# Substitutions in a nanobody modelled against a Phascolarctobacterium helix-turn-helix regulator

The nanobody (VHH) covered a largely helical surface of its target, a helix-turn-helix transcriptional regulator from Phascolarctobacterium, of which the sequence below may be one domain. This surface mixed numerous acidic side chains with leucines, a tyrosine and several polar and basic residues. All structures and changes in binding were computed, and none was measured experimentally.

Target sequence: MDKERTLMAQLIGEYIVSTRRDKHIRQYALAARADIPQRTLRTLEKGEVDISVYQLSRIVRALDEDMQSFWEELQKDMKVRE

Starting nanobody: EVQLVESGGGLVQPGGSLRLSCAASGFRFRYASMSWVRQAPGKGLEWVATINSFGDDIDYVDSVKGRFTISRDNAKKSLYLQMNSLRAEDTAVYYCAKVLRKNRQILSRGQGTLVTVSS

The two are predicted to dock like this:
């Protein structure tokens, strides 16, 4: 992955982990709620793979979060280069 | 916009203590991993300590272990660094930084607060 794609994957993974832990949702439970394999969620949380829009939408919904707010915060972190 | 404002720096004698504070705004502080980094005169940035969003995963550079304590208050959106047993080599500008937890890559940082340890 290029540097920009790698950063995005890492930021998305960190947002997923931080949000689910704040809401006291275990990785297994989030995977079940989002209807994805736990191994898939684990690799997404580590930022090791690109996430599809479909996967992201299911995870954000399962976290009971707002997709627009999530995306806006992601873009702020993508713009800050230093 | 992300804002990080450090305070609490000053001049102290070797063996002394200081507590640095960082006020955060413009992002979801409670979800962010945070670091203190420092820059000694004429040197590059050095990582000092990192704390995850929940405060349960903390790490320090070896040279400060046992002397410095990083902490956070998510309700106050504040990050702290308690520095004890200060040494001349701790003299630096200290920066509060929003970071990626996985690799400590700096996403945003403040303008810094100067700590001088001198007789």
């Amino acid at each position: 992955m290029d540097k920009e794609r790698t950063l995005m994957a890492q930021l998305i993974g960190e947002y997923i982990v931080s949000t689910r832990r704040d809401k006291h949702i275990r990785q297994y439970a989030l995977a079940a709620r989002a209807d994805i394999p736990q191994r898939t969620l684990r690799t997404l949380e580590k930022g090791e793979v690109d996430i599809s829009v479909y996967q992201l939408s299911r995870i954000v919904r399962a976290l009971d979060e707002d997709m627009q707010s999530f995306w806006e915060e992601l873009q702020k972190d993508m713009k800050v280069r230093e | 916009e992300v804002q990080l404002v450090e305070s609490g720096g000053g001049l102290v004698q070797p063996g002394g203590s200081l507590r640095l504070s960082c006020a955060a705004s413009g992002f979801r502080f409670r979800y962010a991993s945070m670091s203190w980094v420092r820059q000694a005169p004429g040197k590059g940035l050095e990582w000092v300590a990192t704390i995850n969003s929940f405060g349960d995963d903390i790490d320090y550079v070896d040279s400060v272990k046992g002397r410095f304590t990083i902490s956070r208050d998510n309700a106050k959106k504040s990050l702290y660094l308690q520095m004890n047993s200060l040494r001349a080599e701790d003299t630096a500008v200290y920066y509060c930084a929003k970071v990626l937890r996985k690799n400590r890559q700096i996403l945003s940082r403040g303008q810094g607060t100067l700590v001088t340890v001198s007789s």

Numbering is sequential along each chain and does not follow an antibody scheme. In the starting model, the binder's CDR1 and CDR2 loops met the target helix around Ser18, Arg21 and Asp22, with CDR1 also reaching Glu65 and Glu73. CDR3 lay against target Leu7, Gln10, Leu11 and Glu14 and extended to Lys46 and Asp77. Each candidate carried one substitution and was compared with the current lead, initially the starting nanobody.

## Aspartate 56 to tyrosine

Changing aspartate 56 to tyrosine in CDR2 left predicted affinity about the same. Asp56 had formed a salt bridge with target Arg21, whereas Tyr56 found no lasting partner. Elsewhere, binder Val2 gained packing against target Lys76, and binder Leu100 lost contact with target Leu7. The salt bridge appeared dispensable, and the starting nanobody remained the current lead.

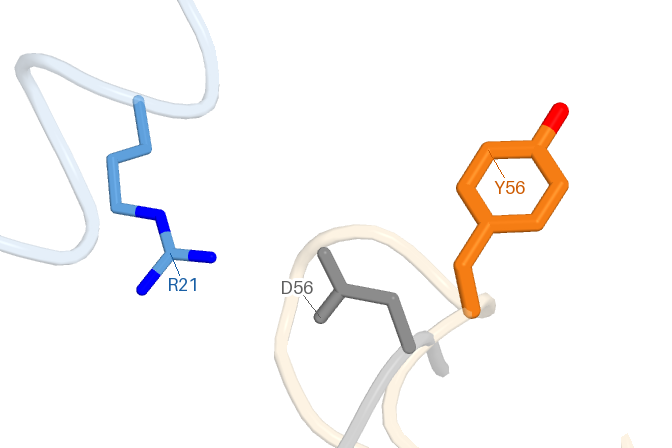
Aspartate 56 to tyrosine beside target Arg21, with the old side chain in gray, the new one in orange and the target in blue. These views use one predicted model apiece and draw its polar contacts as dashes; the text goes by what most predictions agree on, which may be fewer bonds.

## Tyrosine 31 to isoleucine

The candidate with tyrosine 31 changed to isoleucine in CDR1 was predicted to bind more tightly. Tyr31 had rested against target Ser18, Thr19 and Asp22 and hydrogen-bonded to Asp22. Ile31 gave up that bond and the Thr19 contact, but kept the other packing and a backbone hydrogen bond to Ser18. Binder Arg28 also settled against target Tyr15, while binder Leu100 left target Leu7. A compact hydrophobic side chain may fit this helix face better than a bulky ring. This candidate became the current lead.

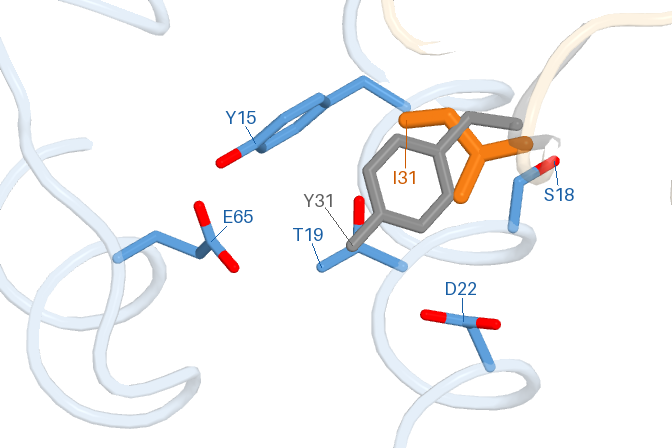
Tyrosine 31 to isoleucine, with target Tyr15, Ser18, Thr19, Asp22 and Glu65.

## Lysine 98 to arginine

Predicted binding was weaker after lysine 98 in CDR3 was changed to arginine. In the current lead, Lys98 formed salt bridges with target Glu73 and Asp77, but the Arg98 candidate could not be placed reliably on the target. Because both residues are positive, the size or geometry of the charged group probably mattered too. Lys98 was retained.

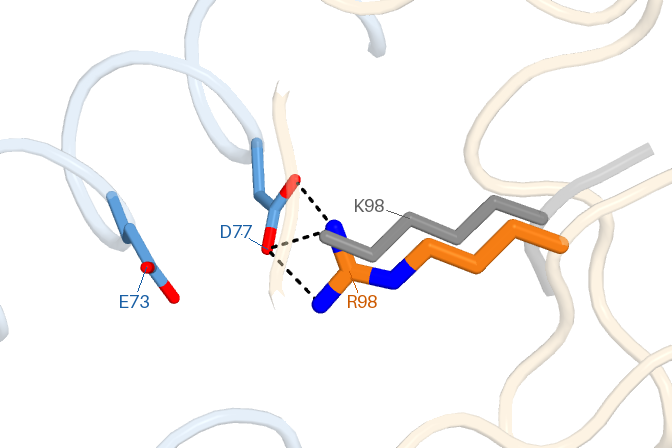
Lysine 98 to arginine, with target Glu73 and Asp77.

## Serine 53 to asparagine

The substitution of serine 53 to asparagine in CDR2 made no appreciable difference to predicted binding. Both residues only grazed target Ser18, so the larger amide added little locally. Binder Val2 gained contact with target Lys76, and binder Arg28 a backbone hydrogen bond to target Glu73, without evident benefit. The substitution was not carried forward.

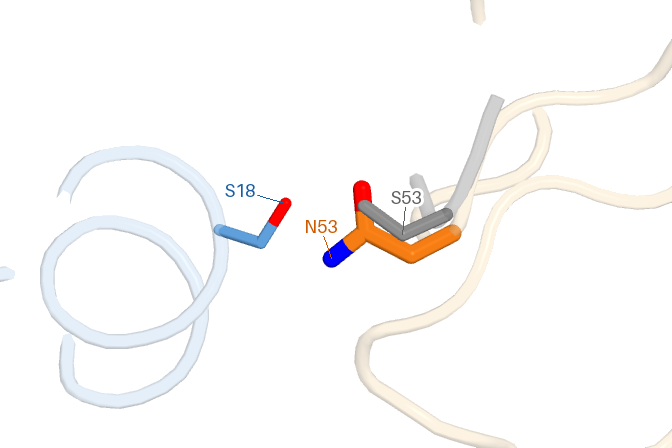
Serine 53 to asparagine, beside target Ser18.

## Arginine 30 to histidine

With arginine 30 changed to histidine in CDR1, the nanobody was predicted to bind about equally well. Arg30 had packed against target Asp22 and formed a salt bridge with it. His30 kept the packing and offered a hydrogen bond instead, while binder Val2 gained contact with target Lys76. Either polar partner seemed adequate for this carboxylate, and the current lead stood.

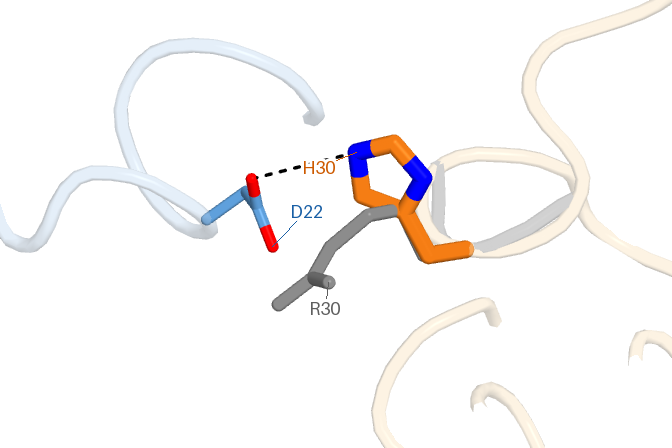
Arginine 30 to histidine, beside target Asp22.

## Glutamine 105 to aspartate

Changing glutamine 105 to aspartate in CDR3 was expected to leave affinity essentially unaltered. Gln105 had brushed target Leu7 and Arg81, and Asp105 made no persistent contact. Binder Arg28 exchanged its packing against target Tyr15 for a backbone hydrogen bond to target Glu73, which lost its salt bridge to binder Lys98. Position 105 appeared peripheral, and glutamine was kept.

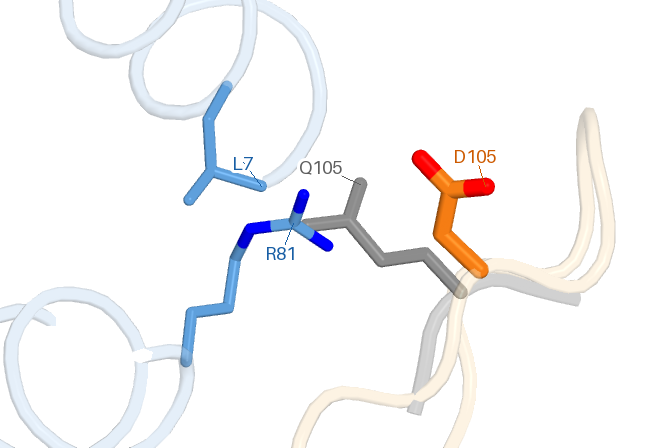
Glutamine 105 to aspartate, with target Leu7 and Arg81.

## Arginine 104 to tyrosine

Predicted affinity held roughly level when arginine 104 in CDR3 was changed to tyrosine. Neither side chain engaged the target consistently, which probably explains why a ring could replace a charge. Binder Leu100 regained contact with target Leu7, but the candidate did not displace the current lead.

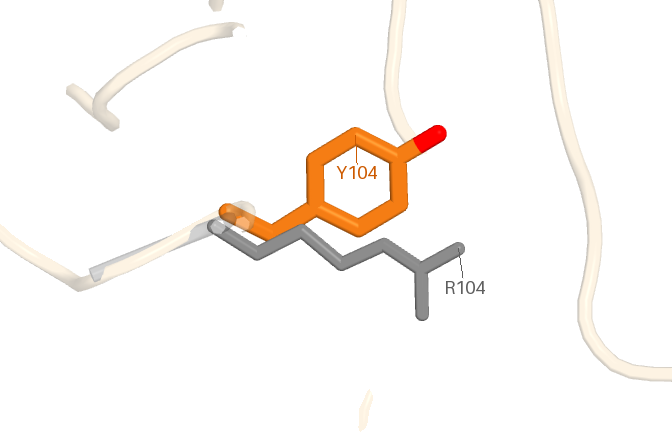
Arginine 104 to tyrosine, with no target residue near enough to be drawn.

## Leucine 107 to asparagine

The substitution of leucine 107 to asparagine in CDR3 was expected to reduce affinity greatly. Leu107 had lain against target Leu11 and Asp77, and the Asn107 candidate had no dependable binding orientation. A shorter, polar amide would plausibly cover the target leucine poorly. The substitution was discarded.

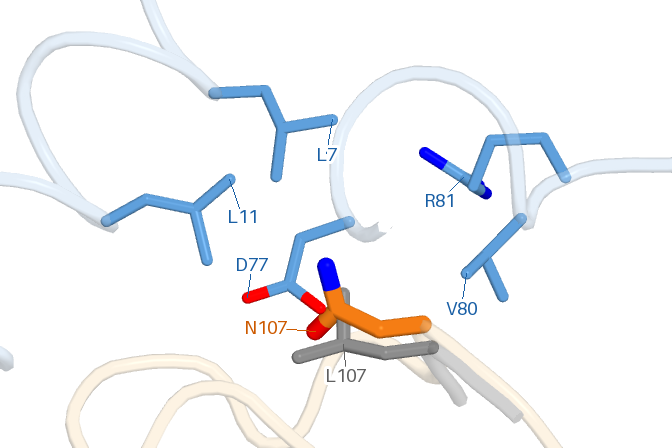
Leucine 107 to asparagine, with target Leu7, Leu11, Asp77, Val80 and Arg81.

## Lysine 98 to asparagine

When lysine 98 was changed to asparagine, predicted affinity decreased sharply. The modelled complex became uncertain, so no new contacts could be assigned. Asparagine has neither the charge nor the reach that let lysine pair with target Glu73 and Asp77, which may explain why it fared worse than arginine. Lys98 stayed.

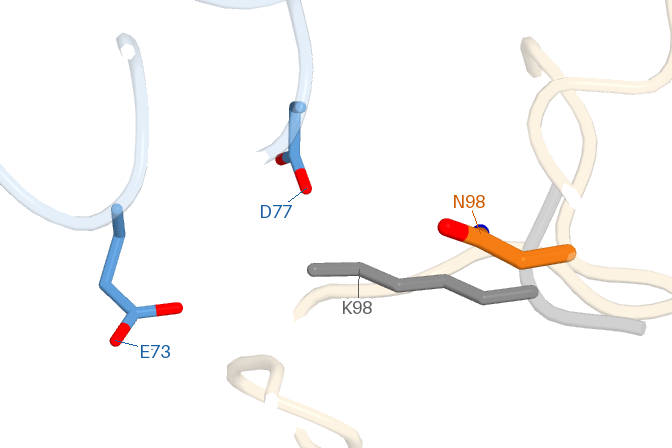
Lysine 98 to asparagine, with target Glu73 and Asp77.

## Leucine 107 to glutamate

The candidate with leucine 107 changed to glutamate was predicted to bind far worse and was set aside. No trustworthy arrangement of the complex emerged. In the leucine's place, a carboxylate would face both the nonpolar target Leu11 and the like-charged target Asp77, a probably unfavorable combination.

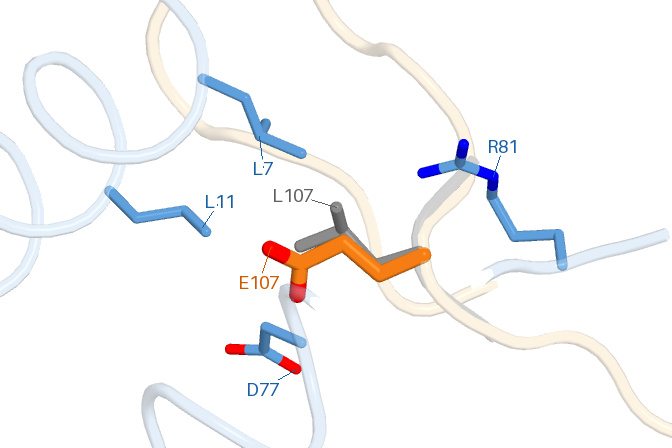
Leucine 107 to glutamate, overlaid on the earlier design's pose, with target Leu7, Leu11, Asp77 and Arg81.

## Isoleucine 106 to asparagine

Predicted binding was much weaker with isoleucine 106 changed to asparagine in CDR3. Ile106 had no sustained contact with the target, yet the Asn106 candidate could not be positioned with confidence. Direct contacts therefore did not explain the result. The isoleucine, which was retained, may support the loop's shape from within the nanobody.

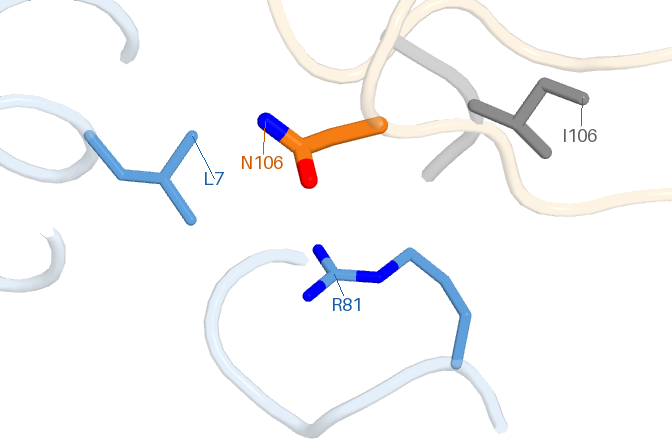
Isoleucine 106 to asparagine, overlaid on the earlier design's pose, with target Leu7 and Arg81.

## Leucine 107 to aspartate

Changing leucine 107 to aspartate caused a large decrease in predicted affinity. The packing against target Leu11 and Asp77 gave way to a poorly defined complex. Charge repulsion may have contributed, but neutral asparagine had also been costly, so loss of hydrophobic bulk was the likelier common cause. The current lead was unchanged.

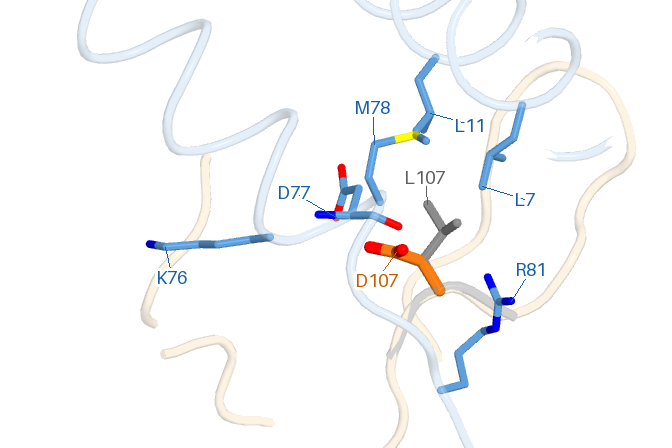
Leucine 107 to aspartate, overlaid on the earlier design's pose, with target residues including Leu7, Leu11, Asp77 and Arg81.

## Arginine 101 to glutamine

The substitution of arginine 101 to glutamine in CDR3 was expected to enhance affinity. Both residues hydrogen-bonded to target Glu14 through their backbone, so the local contacts did not account for the gain. Elsewhere, binder Arg28 gained a backbone hydrogen bond to target Glu73 and left target Tyr15, while binder Lys98 lost its salt bridge to Glu73. The same shifts had accompanied binder Asp105 without benefit. The candidate, carrying Ile31 and Gln101, became the current lead.

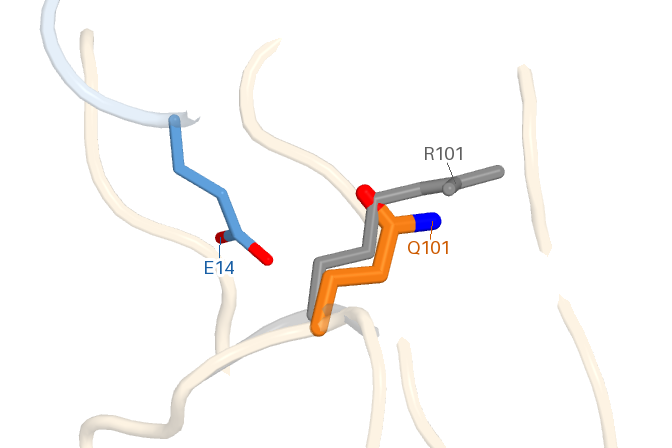
Arginine 101 to glutamine, beside target Glu14.

## Glutamine 101 to valine

With glutamine 101 changed to valine, the nanobody was predicted to bind more weakly. The backbone hydrogen bond to target Glu14 persisted, leaving no contact change to explain the loss. An unbranched, neutral side chain may suit this loop better than either beta-branched valine or charged arginine. Gln101 was kept.

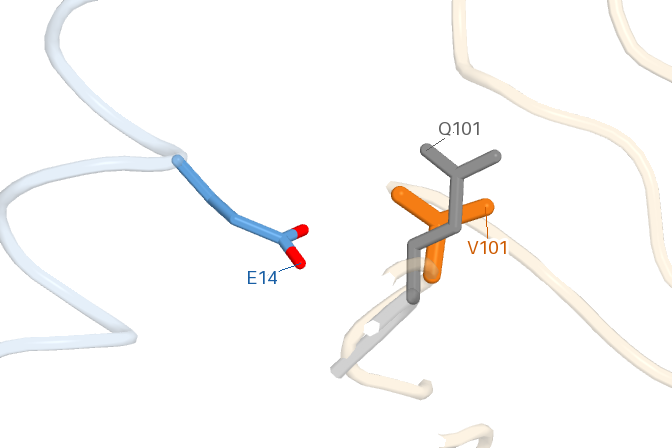
Glutamine 101 to valine, beside target Glu14.

## Serine 53 to proline

Predicted affinity increased when serine 53 was changed to proline. Like serine and asparagine, Pro53 only skimmed target Ser18, and no new contact appeared. Of the three, only proline restricts the backbone with a ring, so it may have steadied CDR2 and the neighboring binder Phe54. Pro53 joined Ile31 and Gln101 in the current lead.

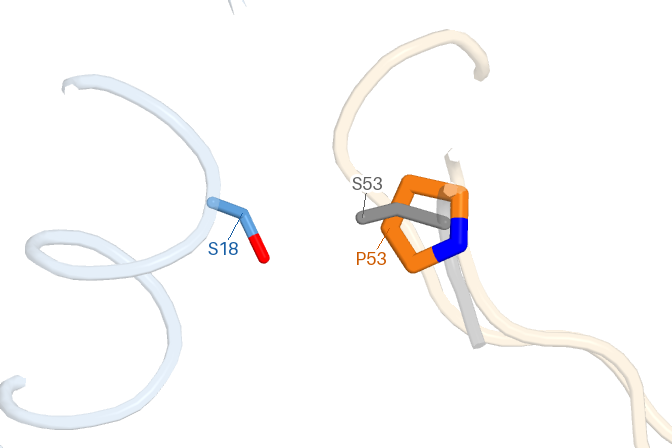
Serine 53 to proline, beside target Ser18.

## Phenylalanine 54 to serine

Changing phenylalanine 54 to serine in CDR2 was expected to reduce affinity. The ring had spanned target Ser18, Arg21 and Asp22, whereas Ser54 held no stable contact. Binder Arg30 also stopped packing against target Asp22. Serine was probably too small to cover this stretch of helix, and Phe54 was retained.

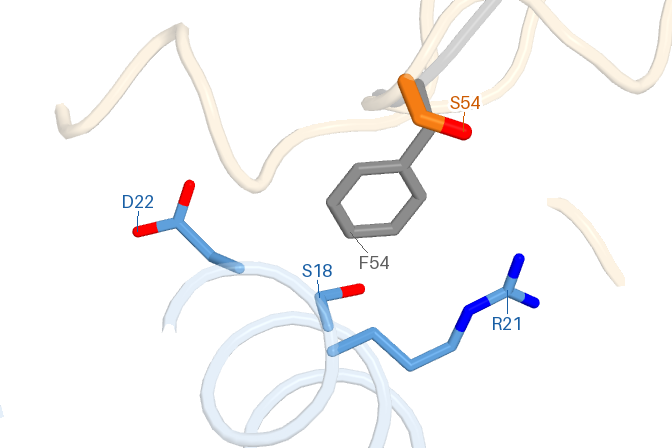
Phenylalanine 54 to serine, with target Ser18, Arg21 and Asp22.

## Leucine 107 to proline

The candidate with leucine 107 changed to proline was predicted to bind much more weakly. Its placement on the target was unresolved. Although nonpolar, proline lacks the projecting side chain that had reached target Leu11 and Asp77, and it may also have distorted the backbone. It was not adopted.

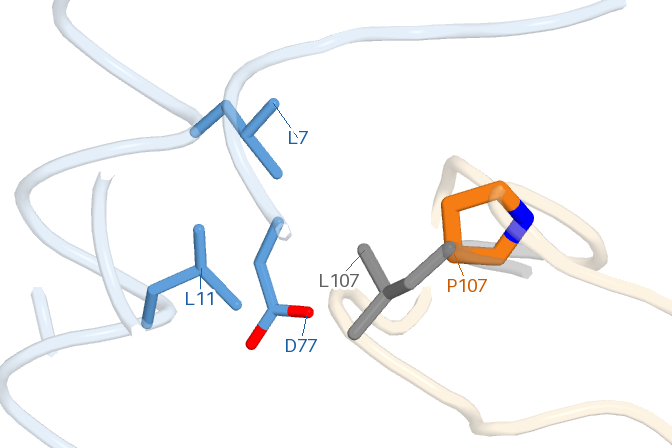
Leucine 107 to proline, overlaid on the earlier design's pose, with target Leu7, Leu11 and Asp77.

## Lysine 98 to asparagine, alongside Pro53 and Gln101

Changing lysine 98 to asparagine in the updated lead again made predicted binding far weaker. Here Lys98 had formed a salt bridge with target Asp77, which Asn98 scarcely reached. Packing was also lost between binder Leu107 and target Asp77, and between binder Arg30 and target Asp22. The intervening substitutions had apparently not relieved the need for lysine, and it was kept.

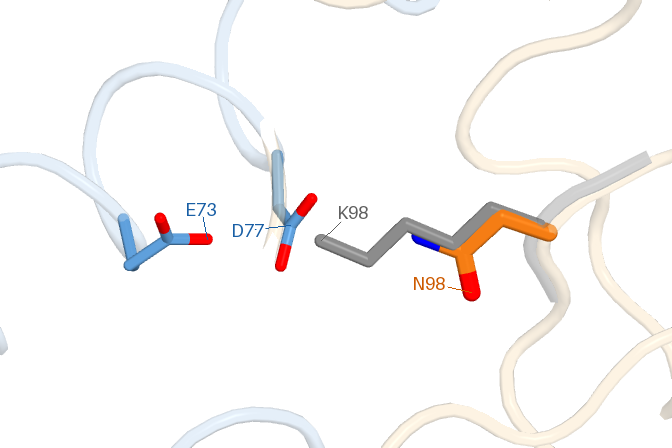
Lysine 98 to asparagine, shown with target Glu73 and Asp77.

## Leucine 100 to glutamine

Predicted affinity decreased steeply with leucine 100 changed to glutamine in CDR3. Leu100 had nestled against target Gln10, Leu11 and Glu14. Gln100 hydrogen-bonded to Gln10 but packed only against Leu11. The new bond apparently could not repay the lost nonpolar coverage, and the current lead was retained.

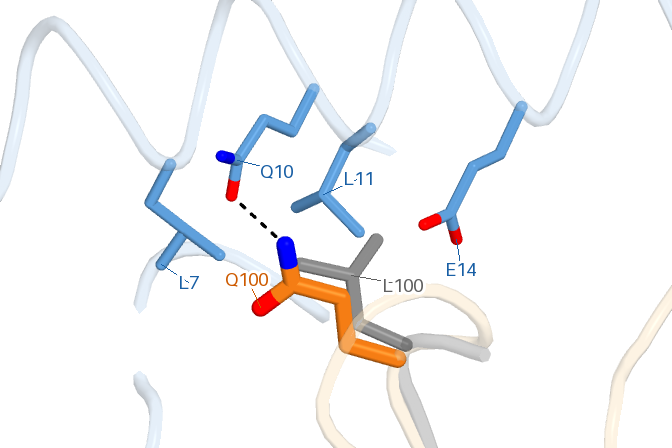
Leucine 100 to glutamine, with target Leu7, Gln10, Leu11 and Glu14.

## The design carrying Ile31, Pro53 and Gln101

The best design overall combined tyrosine 31 to isoleucine, serine 53 to proline and arginine 101 to glutamine. It was predicted to bind far better than the starting nanobody, and its interface was modelled with confidence.

Final nanobody: EVQLVESGGGLVQPGGSLRLSCAASGFRFRIASMSWVRQAPGKGLEWVATINPFGDDIDYVDSVKGRFTISRDNAKKSLYLQMNSLRAEDTAVYYCAKVLQKNRQILSRGQGTLVTVSS

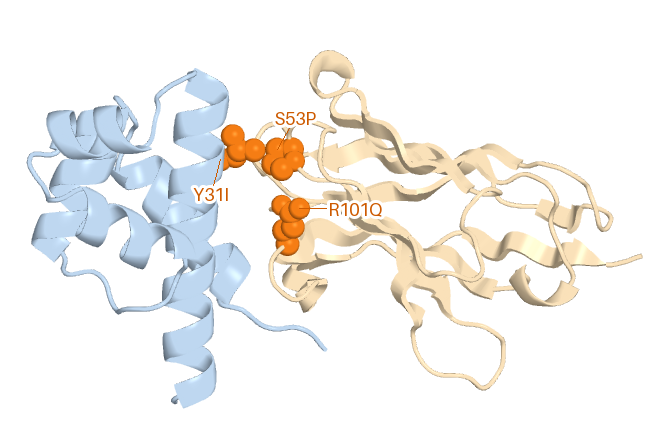
The whole final complex, with the target in pale blue, the binder in pale orange and the side chains that differ from the start as orange spheres.

## What the predictions favored against this target

The predictions favored a CDR3 with leucines at positions 100 and 107 against target Leu11 and its surroundings, and a lysine at 98 paired with target Asp77. Around target Ser18 and Asp22, they favored an aromatic ring at binder position 54 and a compact hydrophobic residue at 31. Binder Pro53, Gln101 and Ile106 were also preferred, possibly for their effects on loop shape.

The final model also included backbone hydrogen bonds from binder Gln101 and Lys102 to target Glu14 and from binder Gly26 to target Lys76. Binder Arg28 and Arg109 formed salt bridges with target Glu65 and Glu82, respectively. No substitution isolated the value of these contacts. Binder positions 30, 56, 104 and 105 each tolerated the one alternative examined, so not every modelled salt bridge was essential.

The predictions argued against polar replacements at binder positions 54, 100, 106 and 107, acids or proline at 107, valine at 101, and replacing Lys98, even with arginine.